# Substitutions in an antibody Fv against a NIPSNAP domain-containing protein

The target was a NIPSNAP domain-containing protein, possibly a single domain of it. The modelled site was mostly helical, with an acidic patch and a stretch where nonpolar residues lay beside lysines.

Target sequence: MTSSIDLEQPRMKVTCHVRYVINPEMIEEFEHYAKLWIPLVERFGGQHHGYFLPSEGANDIALALFSFPSLAVYEIYRNNSAKDTACLAAFGYAKKHKFILRYERNFMRPVLG

Starting Fv: VH: QVQLVQSGAEVKKPGASVKVSCKAFGYTFTGDDIHWVRQAPGQGLEWVGWIDPRNGSTNYAQKFQGRVTMTRDTSISTAYMELSRLRSDDTAVYYCARGNFFLFALDIWGQGTMVTVSS VL: DIQMTQSPSSVSASVGDRVTIACRASESVGLYLNWYQQRPGKAPQLLIYAASGLHSGVPSRFSGSGSGTDFTLTINSLQPEDFATYYCQQTYSDPDTFGGGTKLEIK

Folding the sequences together gives this model.
Amino acid sequence: MTSSIDLEQPRMKVTCHVRYVINPEMIEEFEHYAKLWIPLVERFGGQHHGYFLPSEGANDIALALFSFPSLAVYEIYRNNSAKDTACLAAFGYAKKHKFILRYERNFMRPVLG
Amino acid sequence: QVQLVQSGAEVKKPGASVKVSCKAFGYTFTGDDIHWVRQAPGQGLEWVGWIDPRNGSTNYAQKFQGRVTMTRDTSISTAYMELSRLRSDDTAVYYCARGNFFLFALDIWGQGTMVTVSS
Amino acid sequence: DIQMTQSPSSVSASVGDRVTIACRASESVGLYLNWYQQRPGKAPQLLIYAASGLHSGVPSRFSGSGSGTDFTLTINSLQPEDFATYYCQQTYSDPDTFGGGTKLEIK
Repeated sequence: MTSSIDLEQPRMKVTCHVRYVINPEMIEEFEHYAKLWIPLVERFGGQHHGYFLPSEGANDIALALFSFPSLAVYEIYRNNSAKDTACLAAFGYAKKHKFILRYERNFMRPVLG
Repeated sequence: QVQLVQSGAEVKKPGASVKVSCKAFGYTFTGDDIHWVRQAPGQGLEWVGWIDPRNGSTNYAQKFQGRVTMTRDTSISTAYMELSRLRSDDTAVYYCARGNFFLFALDIWGQGTMVTVSS
Repeated sequence: DIQMTQSPSSVSASVGDRVTIACRASESVGLYLNWYQQRPGKAPQLLIYAASGLHSGVPSRFSGSGSGTDFTLTINSLQPEDFATYYCQQTYSDPDTFGGGTKLEIK
């Protein structure tokens, strides 16, 4: 870090890896959805590392990575996002357009250098 | 200013088709779904369906399946709804409305297009 | 399809009154409930989204509450421009069904 460290900022101890199987005819809708979630995760104290969409190889796999200080903070995020109007809109969009066919969440320990 | 402007009133005979247009102004047309909602004289609002302007995908209420077709032309920011095999009970004002992505609600409505079906 | 039932179908009230309008869903819609106002001869206008979110430009005398199956729109201190028909709409599951409407009339 080139700036002063904010000692009140928690270290990110858990990374959520989400693997999506998506409808390959609806990549643009998934990208639209992804752009919503990057700032939403950050609103609730997470750090979003990005979405990664099909390029070469499989045409229906997307990944997202985002981190939280702990699983307890992640659980608070889940509970609060379920009531947040912007998160509700994002969930509704995905439900209406059905571009996510299934997904897996795995919680991992980050090693960042 | 953000608005949706619809084509003018239509009078049709039973069995004909009608195609209503809805032109978007003042926002990125491909950013939000377009919904169609109708209202028979003196009646409430009835949802017809939506179109995703990015790829043209649609979902229609079951009662219109097979008779309604929603399309769009992104080069002129315009959505269309075509209803075929018209009957007298299709007489209604037909609205297009923007399904606002951030609100998940119909935040901008066209002025409505009266479609009258009579012999 | 999820059926939306509004009550009452009509109500008479005076300027300055407080009015409540109920909307009941046939199954849970969570917070996916919107309210619209329609003045005679005009297109509907969005008032409330996500059960309680006040749309931009809507006066603060309008409020929404509820979740699941039971929802309420409240108008505090009615103004002359509030005499219109009000519709709820669920967006939980297509088709995005509307309630039957509540006509608010001046006494």

All structures were computed, and each effect on binding was judged from how a structure prediction model rated the interface, with nothing measured. Binder residues are labelled VH or VL and numbered sequentially along each chain; residues without a chain label belong to the target.

## Step 1: VL Y32M

VL Tyr32, in CDR-L1, lay against Leu88 and Gly92 and hydrogen-bonded to their backbone. With methionine there, predicted affinity fell far below that of the starting design. The variant could not be placed reliably on the target. Methionine has neither a flat ring nor a hydroxyl, so both packing and hydrogen bonding probably suffered.

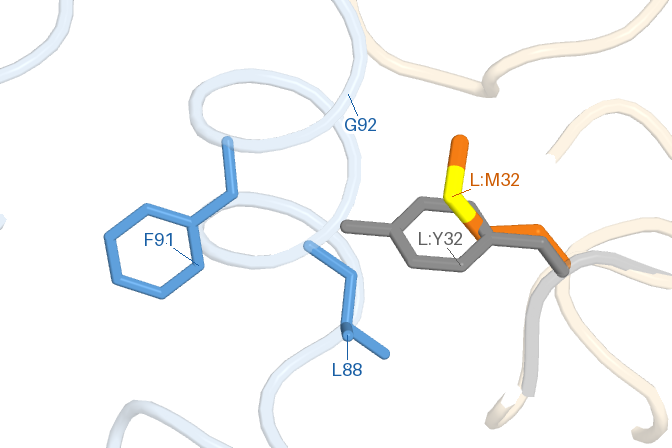
VL Y32M laid onto the earlier pose, with the old side chain gray, the new one orange, and target Leu88, Phe91 and Gly92 blue. Throughout, dashed lines are the polar contacts of just the one model drawn; some don't hold up in repeat predictions, and the text doesn't count them.

## Step 2: VH G31H + VL D94S

VH Gly31 made a backbone hydrogen bond to His32, and VL Asp94 formed a salt bridge with Lys96. Given histidine and serine in their places, the model expected greatly diminished binding. No dependable binding arrangement emerged. Added bulk at the glycine or loss of the charge pair could have been responsible.

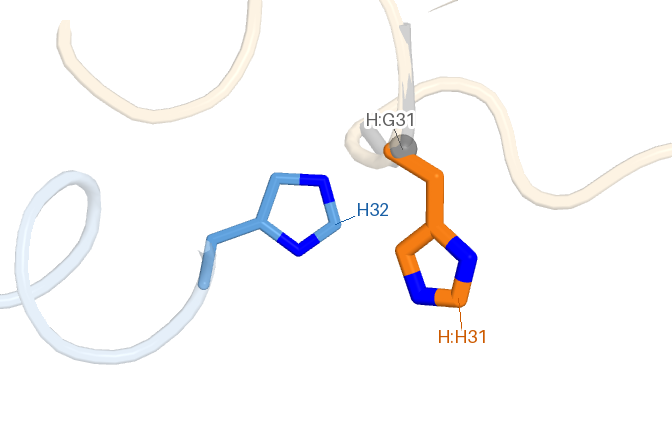
VH G31H laid onto the earlier pose beside His32.

## Step 3: VH F104Q

VH Phe104, in CDR-H3, rested on Ala89, Gly92 and Lys96. Glutamine here was predicted to make a far poorer binder, and its position on the target was uncertain. Small residues such as alanine and glycine leave a shallow surface on a helix, which a broad ring probably covered better than a polar amide.

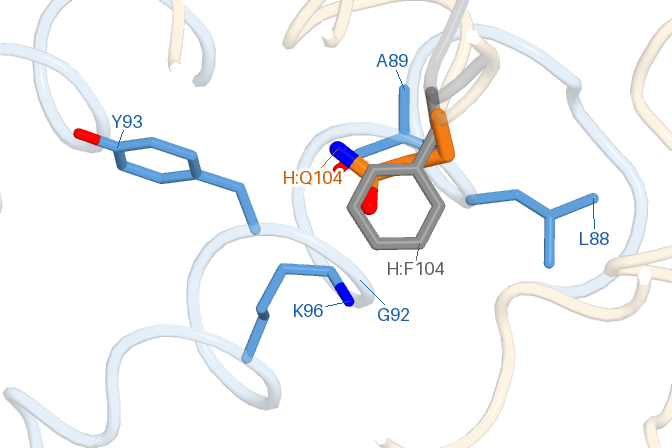
VH F104Q overlaid on the earlier pose near Ala89, Gly92 and Lys96.

## Step 4: VH F102Y + VH F104V

VH Phe102 touched Leu36, while VH Phe104 covered the surface around Gly92. With tyrosine and valine respectively, computed affinity was sharply lowered. The new contacts could not be assigned with confidence. Valine may have been too short to replace the ring, though the tyrosine could also have contributed.

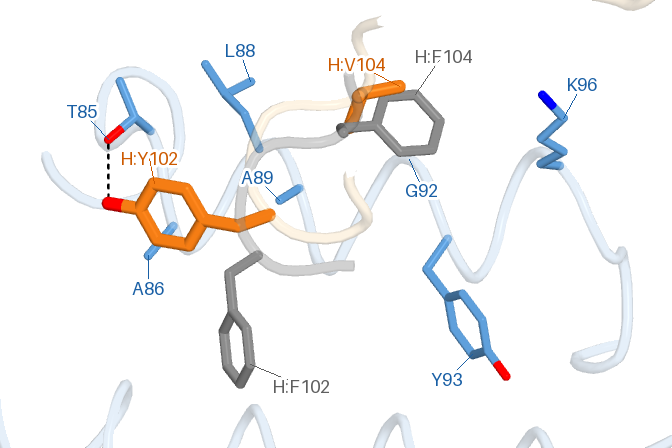
VH F102Y + VH F104V near Leu88, Ala89, Gly92, Tyr93 and Lys96.

## Step 5: VH D33Y

VH Asp33, in CDR-H1, hydrogen-bonded to His97. Given tyrosine instead, expected binding was much diminished, and the starting Fv remained the best design so far. The model found no convincing placement, perhaps because a large ring could not fit where a short carboxylate had met the histidine.

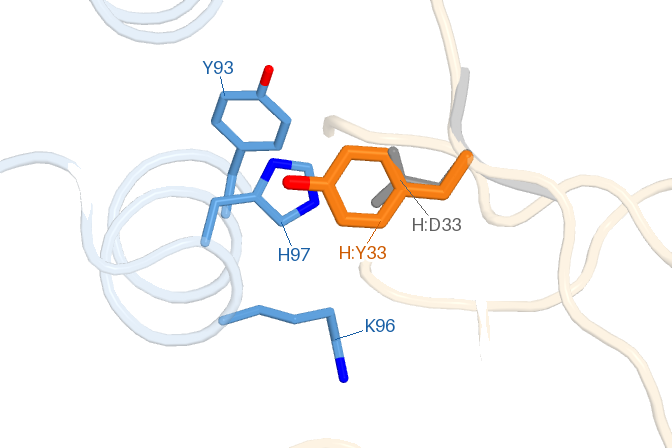
VH D33Y laid onto the earlier pose near Tyr93, Lys96 and His97.

## Step 6: VH D52Y

VH Asp52, in CDR-H2, contacted Glu29 and His97, its negative charge close to that of the glutamate. Tyrosine here was predicted to make a far better binder, which became the best design so far.

VH Tyr52 kept both contacts and hydrogen-bonded to Glu29. Nearby, VH Arg54 gained salt bridges with Glu28 and Glu29, while VH Asn55 lost its hydrogen bond to Glu29. VL Tyr92 also gained a backbone hydrogen bond to Lys95. Replacing an acid with a neutral hydrogen-bond donor probably relieved repulsion and let the loop settle against the acidic patch.

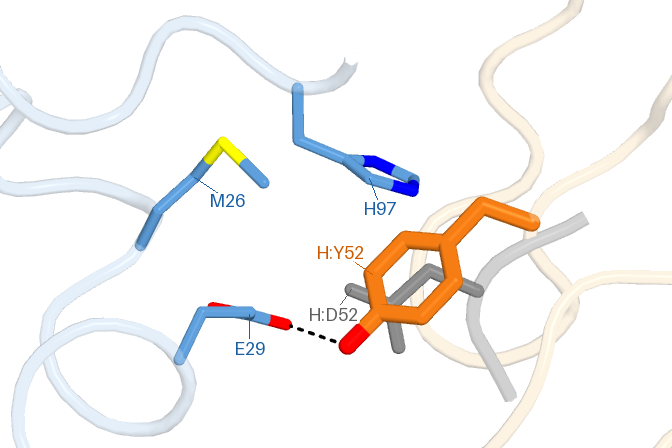
VH D52Y with Met26, Glu29 and His97.

## Step 7: VH F104T

In the design carrying VH Tyr52, VH Phe104 still lay over Ala89, Gly92 and Lys96. Threonine there greatly lowered predicted affinity relative to the best design so far, leaving no trustworthy model of the complex. Like glutamine and valine, it probably lacked the broad nonpolar face to cover this part of the helix.

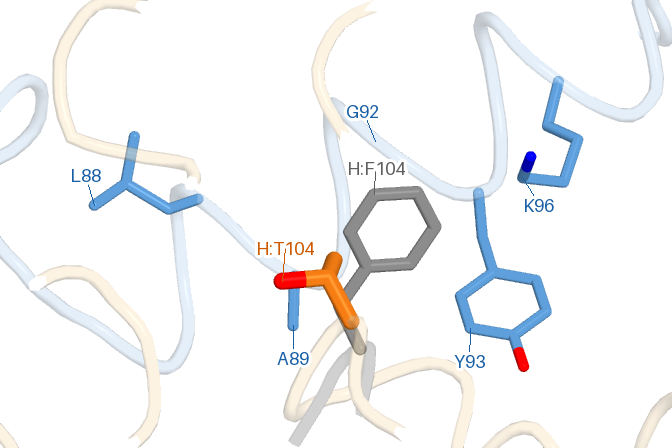
VH F104T overlaid on the earlier pose near Ala89, Gly92 and Lys96.

## Step 8: VH F102K

VH Phe102, in CDR-H3, leaned against Leu36. Given lysine, the model expected improved binding, and the substitution was carried forward with VH D52Y. The lysine also touched Leu36, plausibly through its hydrocarbon stem. The ring therefore seemed dispensable, but the contacts did not explain the gain.

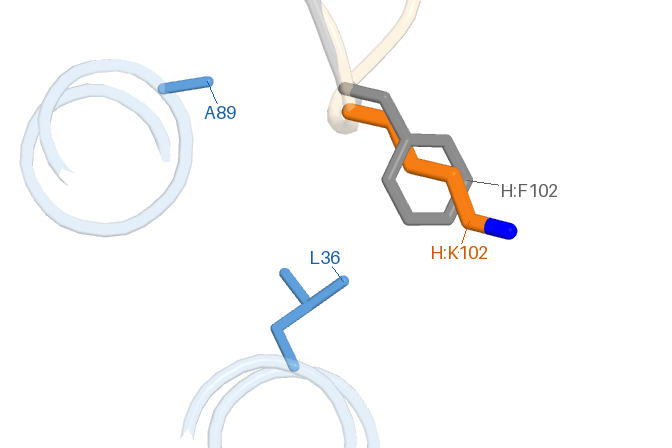
VH F102K with Leu36 and Ala89.

## Step 9: VH Y52F + VH F101S

VH Tyr52 contacted Glu29 and His97 and hydrogen-bonded to the former, while VH Phe101 rested against Tyr93. Phenylalanine and serine in their places were predicted to make a much poorer binder than the best design so far.

VH Phe52 kept the packing but lost the hydrogen bond. VH Ser101 still touched Tyr93 and gained a hydrogen bond to His32. The missing hydroxyl at VH position 52, the missing ring at VH position 101, or both may have outweighed that new bond.

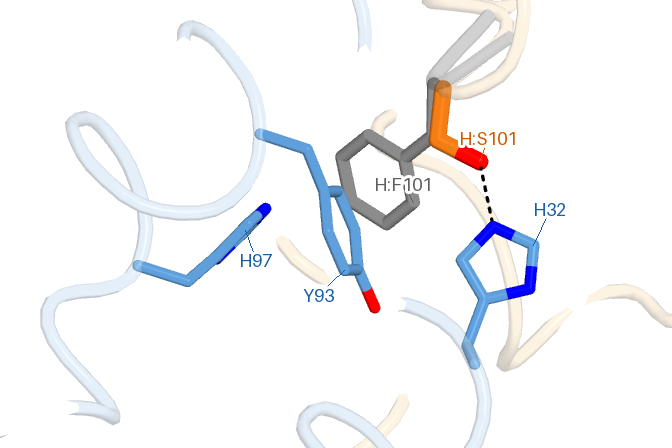
VH F101S with His32, Tyr93 and His97.

## Step 10: VH S57N + VL G53T

VH Ser57 had no persistent contact with the target, and VL Gly53 only grazed Thr85. With asparagine and threonine respectively, predicted affinity was raised, and both joined the best design so far.

VL Thr53 now sat against Thr85, while VL Tyr49 lost its contact there. VH Asn57 still found no lasting partner. A closer fit around Thr85 was a plausible explanation, but neither substitution was tested alone.

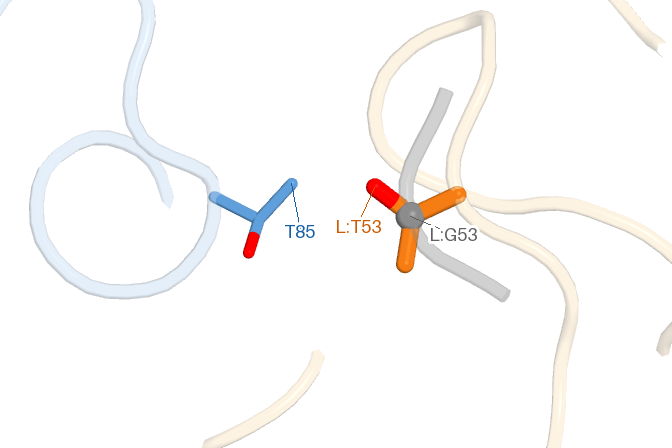
VL G53T beside Thr85.

## Step 11: VH F101R

VH Phe101 lay against Tyr93. Given arginine, the model expected severely diminished binding and could not settle on a placement. A long, charged side chain was probably a poor substitute for contact between aromatic rings. The serine variant in step 9 was consistent with a need for the ring, although it carried a second substitution.

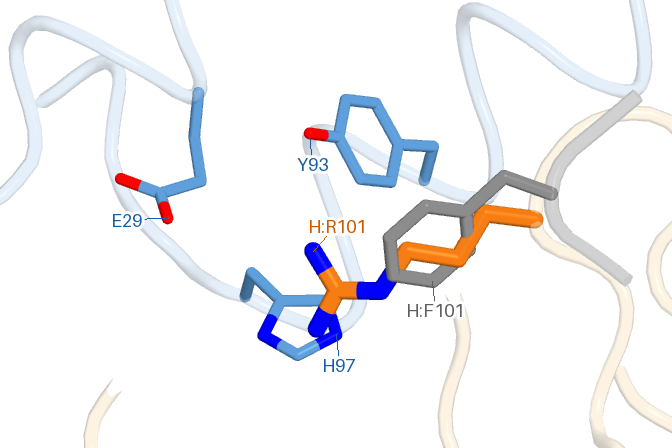
VH F101R laid onto the earlier pose near Glu29, Tyr93 and His97.

## Step 12: VL D94A

VL Asp94, in CDR-L3, formed a salt bridge with Lys96. Alanine here was predicted to make a poorer binder than the best design so far.

The alanine made no lasting contact, and VL Asp96 also lost its salt bridge with Lys96. That lysine instead paired with VH Asp33 and hydrogen-bonded to VH His35. Contacts of VH Tyr52 with Met26 and VH Phe104 with Tyr93 disappeared too. The lysine's new partners apparently did not make up for these losses.

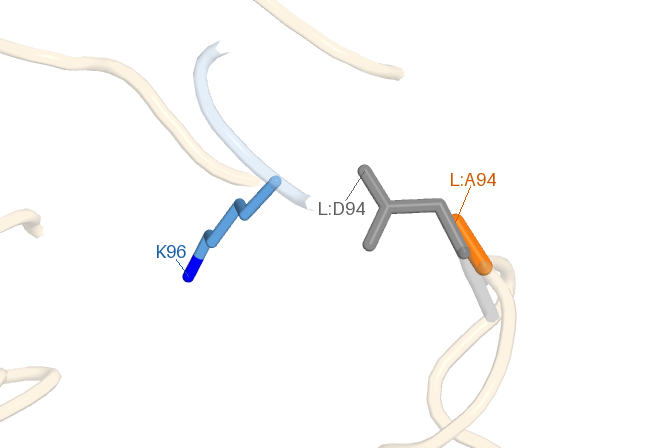
VL D94A beside Lys96.

## Step 13: VH D33K

VH Asp33 still held its hydrogen bond to His97. With lysine there, modelled affinity was greatly lowered, and the binding geometry was uncertain. A positive charge near Lys96 may have been repelled. Since neutral tyrosine also fared badly, the simpler inference was that this position needed a short hydrogen-bond acceptor.

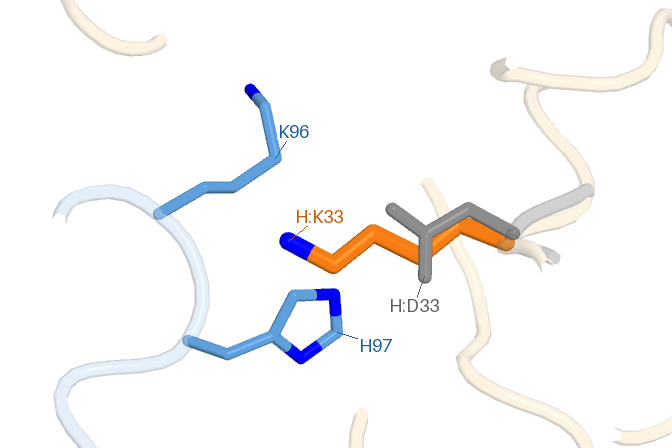
VH D33K overlaid on the earlier pose near Lys96 and His97.

## Step 14: VL Y92R

VL Tyr92 made a backbone hydrogen bond to Lys95. Given arginine, the model expected diminished binding. The hydrogen bond survived, but the new positive charge sat close to Lys95, making repulsion the likely cost.

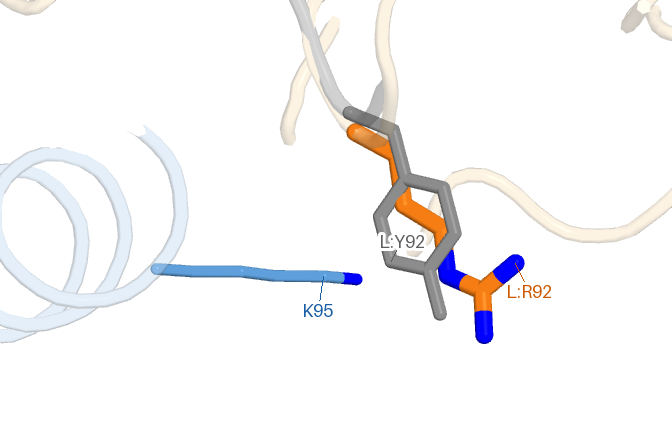
VL Y92R beside Lys95.

## Step 15: VH R54A

VH Arg54 formed salt bridges with Glu28 and Glu29. Alanine in its place was predicted to give a poorer binder. The short, neutral side chain had no consistent target contact, suggesting that charge pairing with the acidic patch had helped.

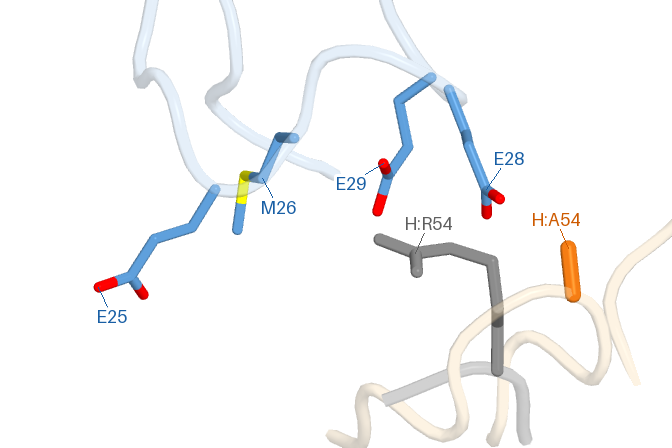
VH R54A with Glu25, Met26, Glu28 and Glu29.

## Step 16: VL A50K

VL Ala50, in CDR-L2, sat against Thr85. With lysine there, predicted affinity fell far below that of the best design so far. The lysine touched Leu88 and Ala89 as well as Thr85. Its wider reach may have crowded the interface or partly buried a charge without a partner.

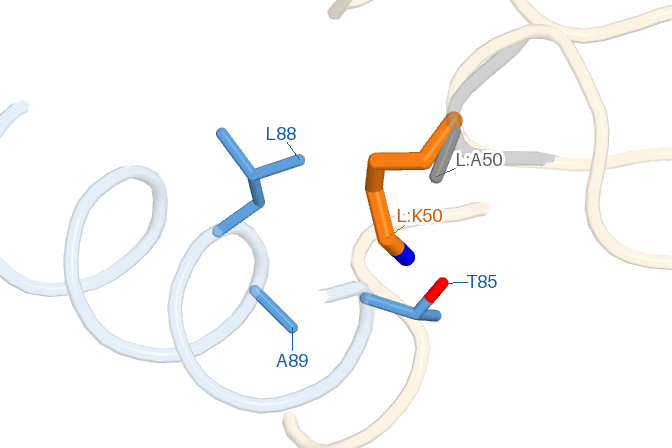
VL A50K with Thr85, Leu88 and Ala89.

## The final design

The best design overall came from step 10 and carried VH D52Y + VH S57N + VH F102K + VL G53T. It was predicted to bind far better than the start, with a confidently modelled interface.

Final Fv: VH: QVQLVQSGAEVKKPGASVKVSCKAFGYTFTGDDIHWVRQAPGQGLEWVGWIYPRNGNTNYAQKFQGRVTMTRDTSISTAYMELSRLRSDDTAVYYCARGNFKLFALDIWGQGTMVTVSS VL: DIQMTQSPSSVSASVGDRVTIACRASESVGLYLNWYQQRPGKAPQLLIYAASTLHSGVPSRFSGSGSGTDFTLTINSLQPEDFATYYCQQTYSDPDTFGGGTKLEIK

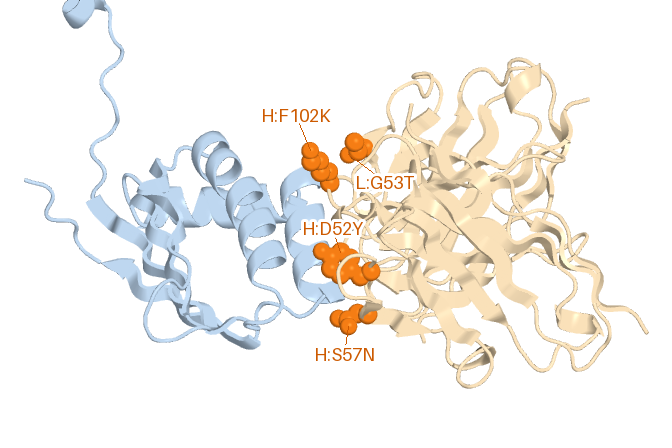
The final complex, with the target pale blue, the binder pale orange, and side chains that differ from the start as orange spheres.

## What this target wants from a binder

At the acidic patch, the predictions favored tyrosine at VH 52 to hydrogen-bond with Glu29, and arginine at VH 54 to pair with Glu28 and Glu29. Around Lys96 and His97 they favored short acidic side chains: VL Asp94 for the lysine and VH Asp33 for the histidine. VL Asp96 and VH Trp50 also contacted this region, but were never varied.

Along the helix from Leu88 to Tyr93, the predictions favored aromatic rings: VL Tyr32, which also hydrogen-bonded to the backbone, VH Phe101 and VH Phe104. At VH 102, lysine was preferred to phenylalanine. Beside Thr85, they favored a small alanine at VL 50 and possibly threonine at VL 53, which was tested only with VH S57N.

The changes to avoid, according to the predictions, were placing like charges near Glu29 or Lys95, removing the salt bridges, replacing the rings on that helix with smaller or more flexible side chains, and putting large side chains at VH 33 or a long, charged one at VL 50.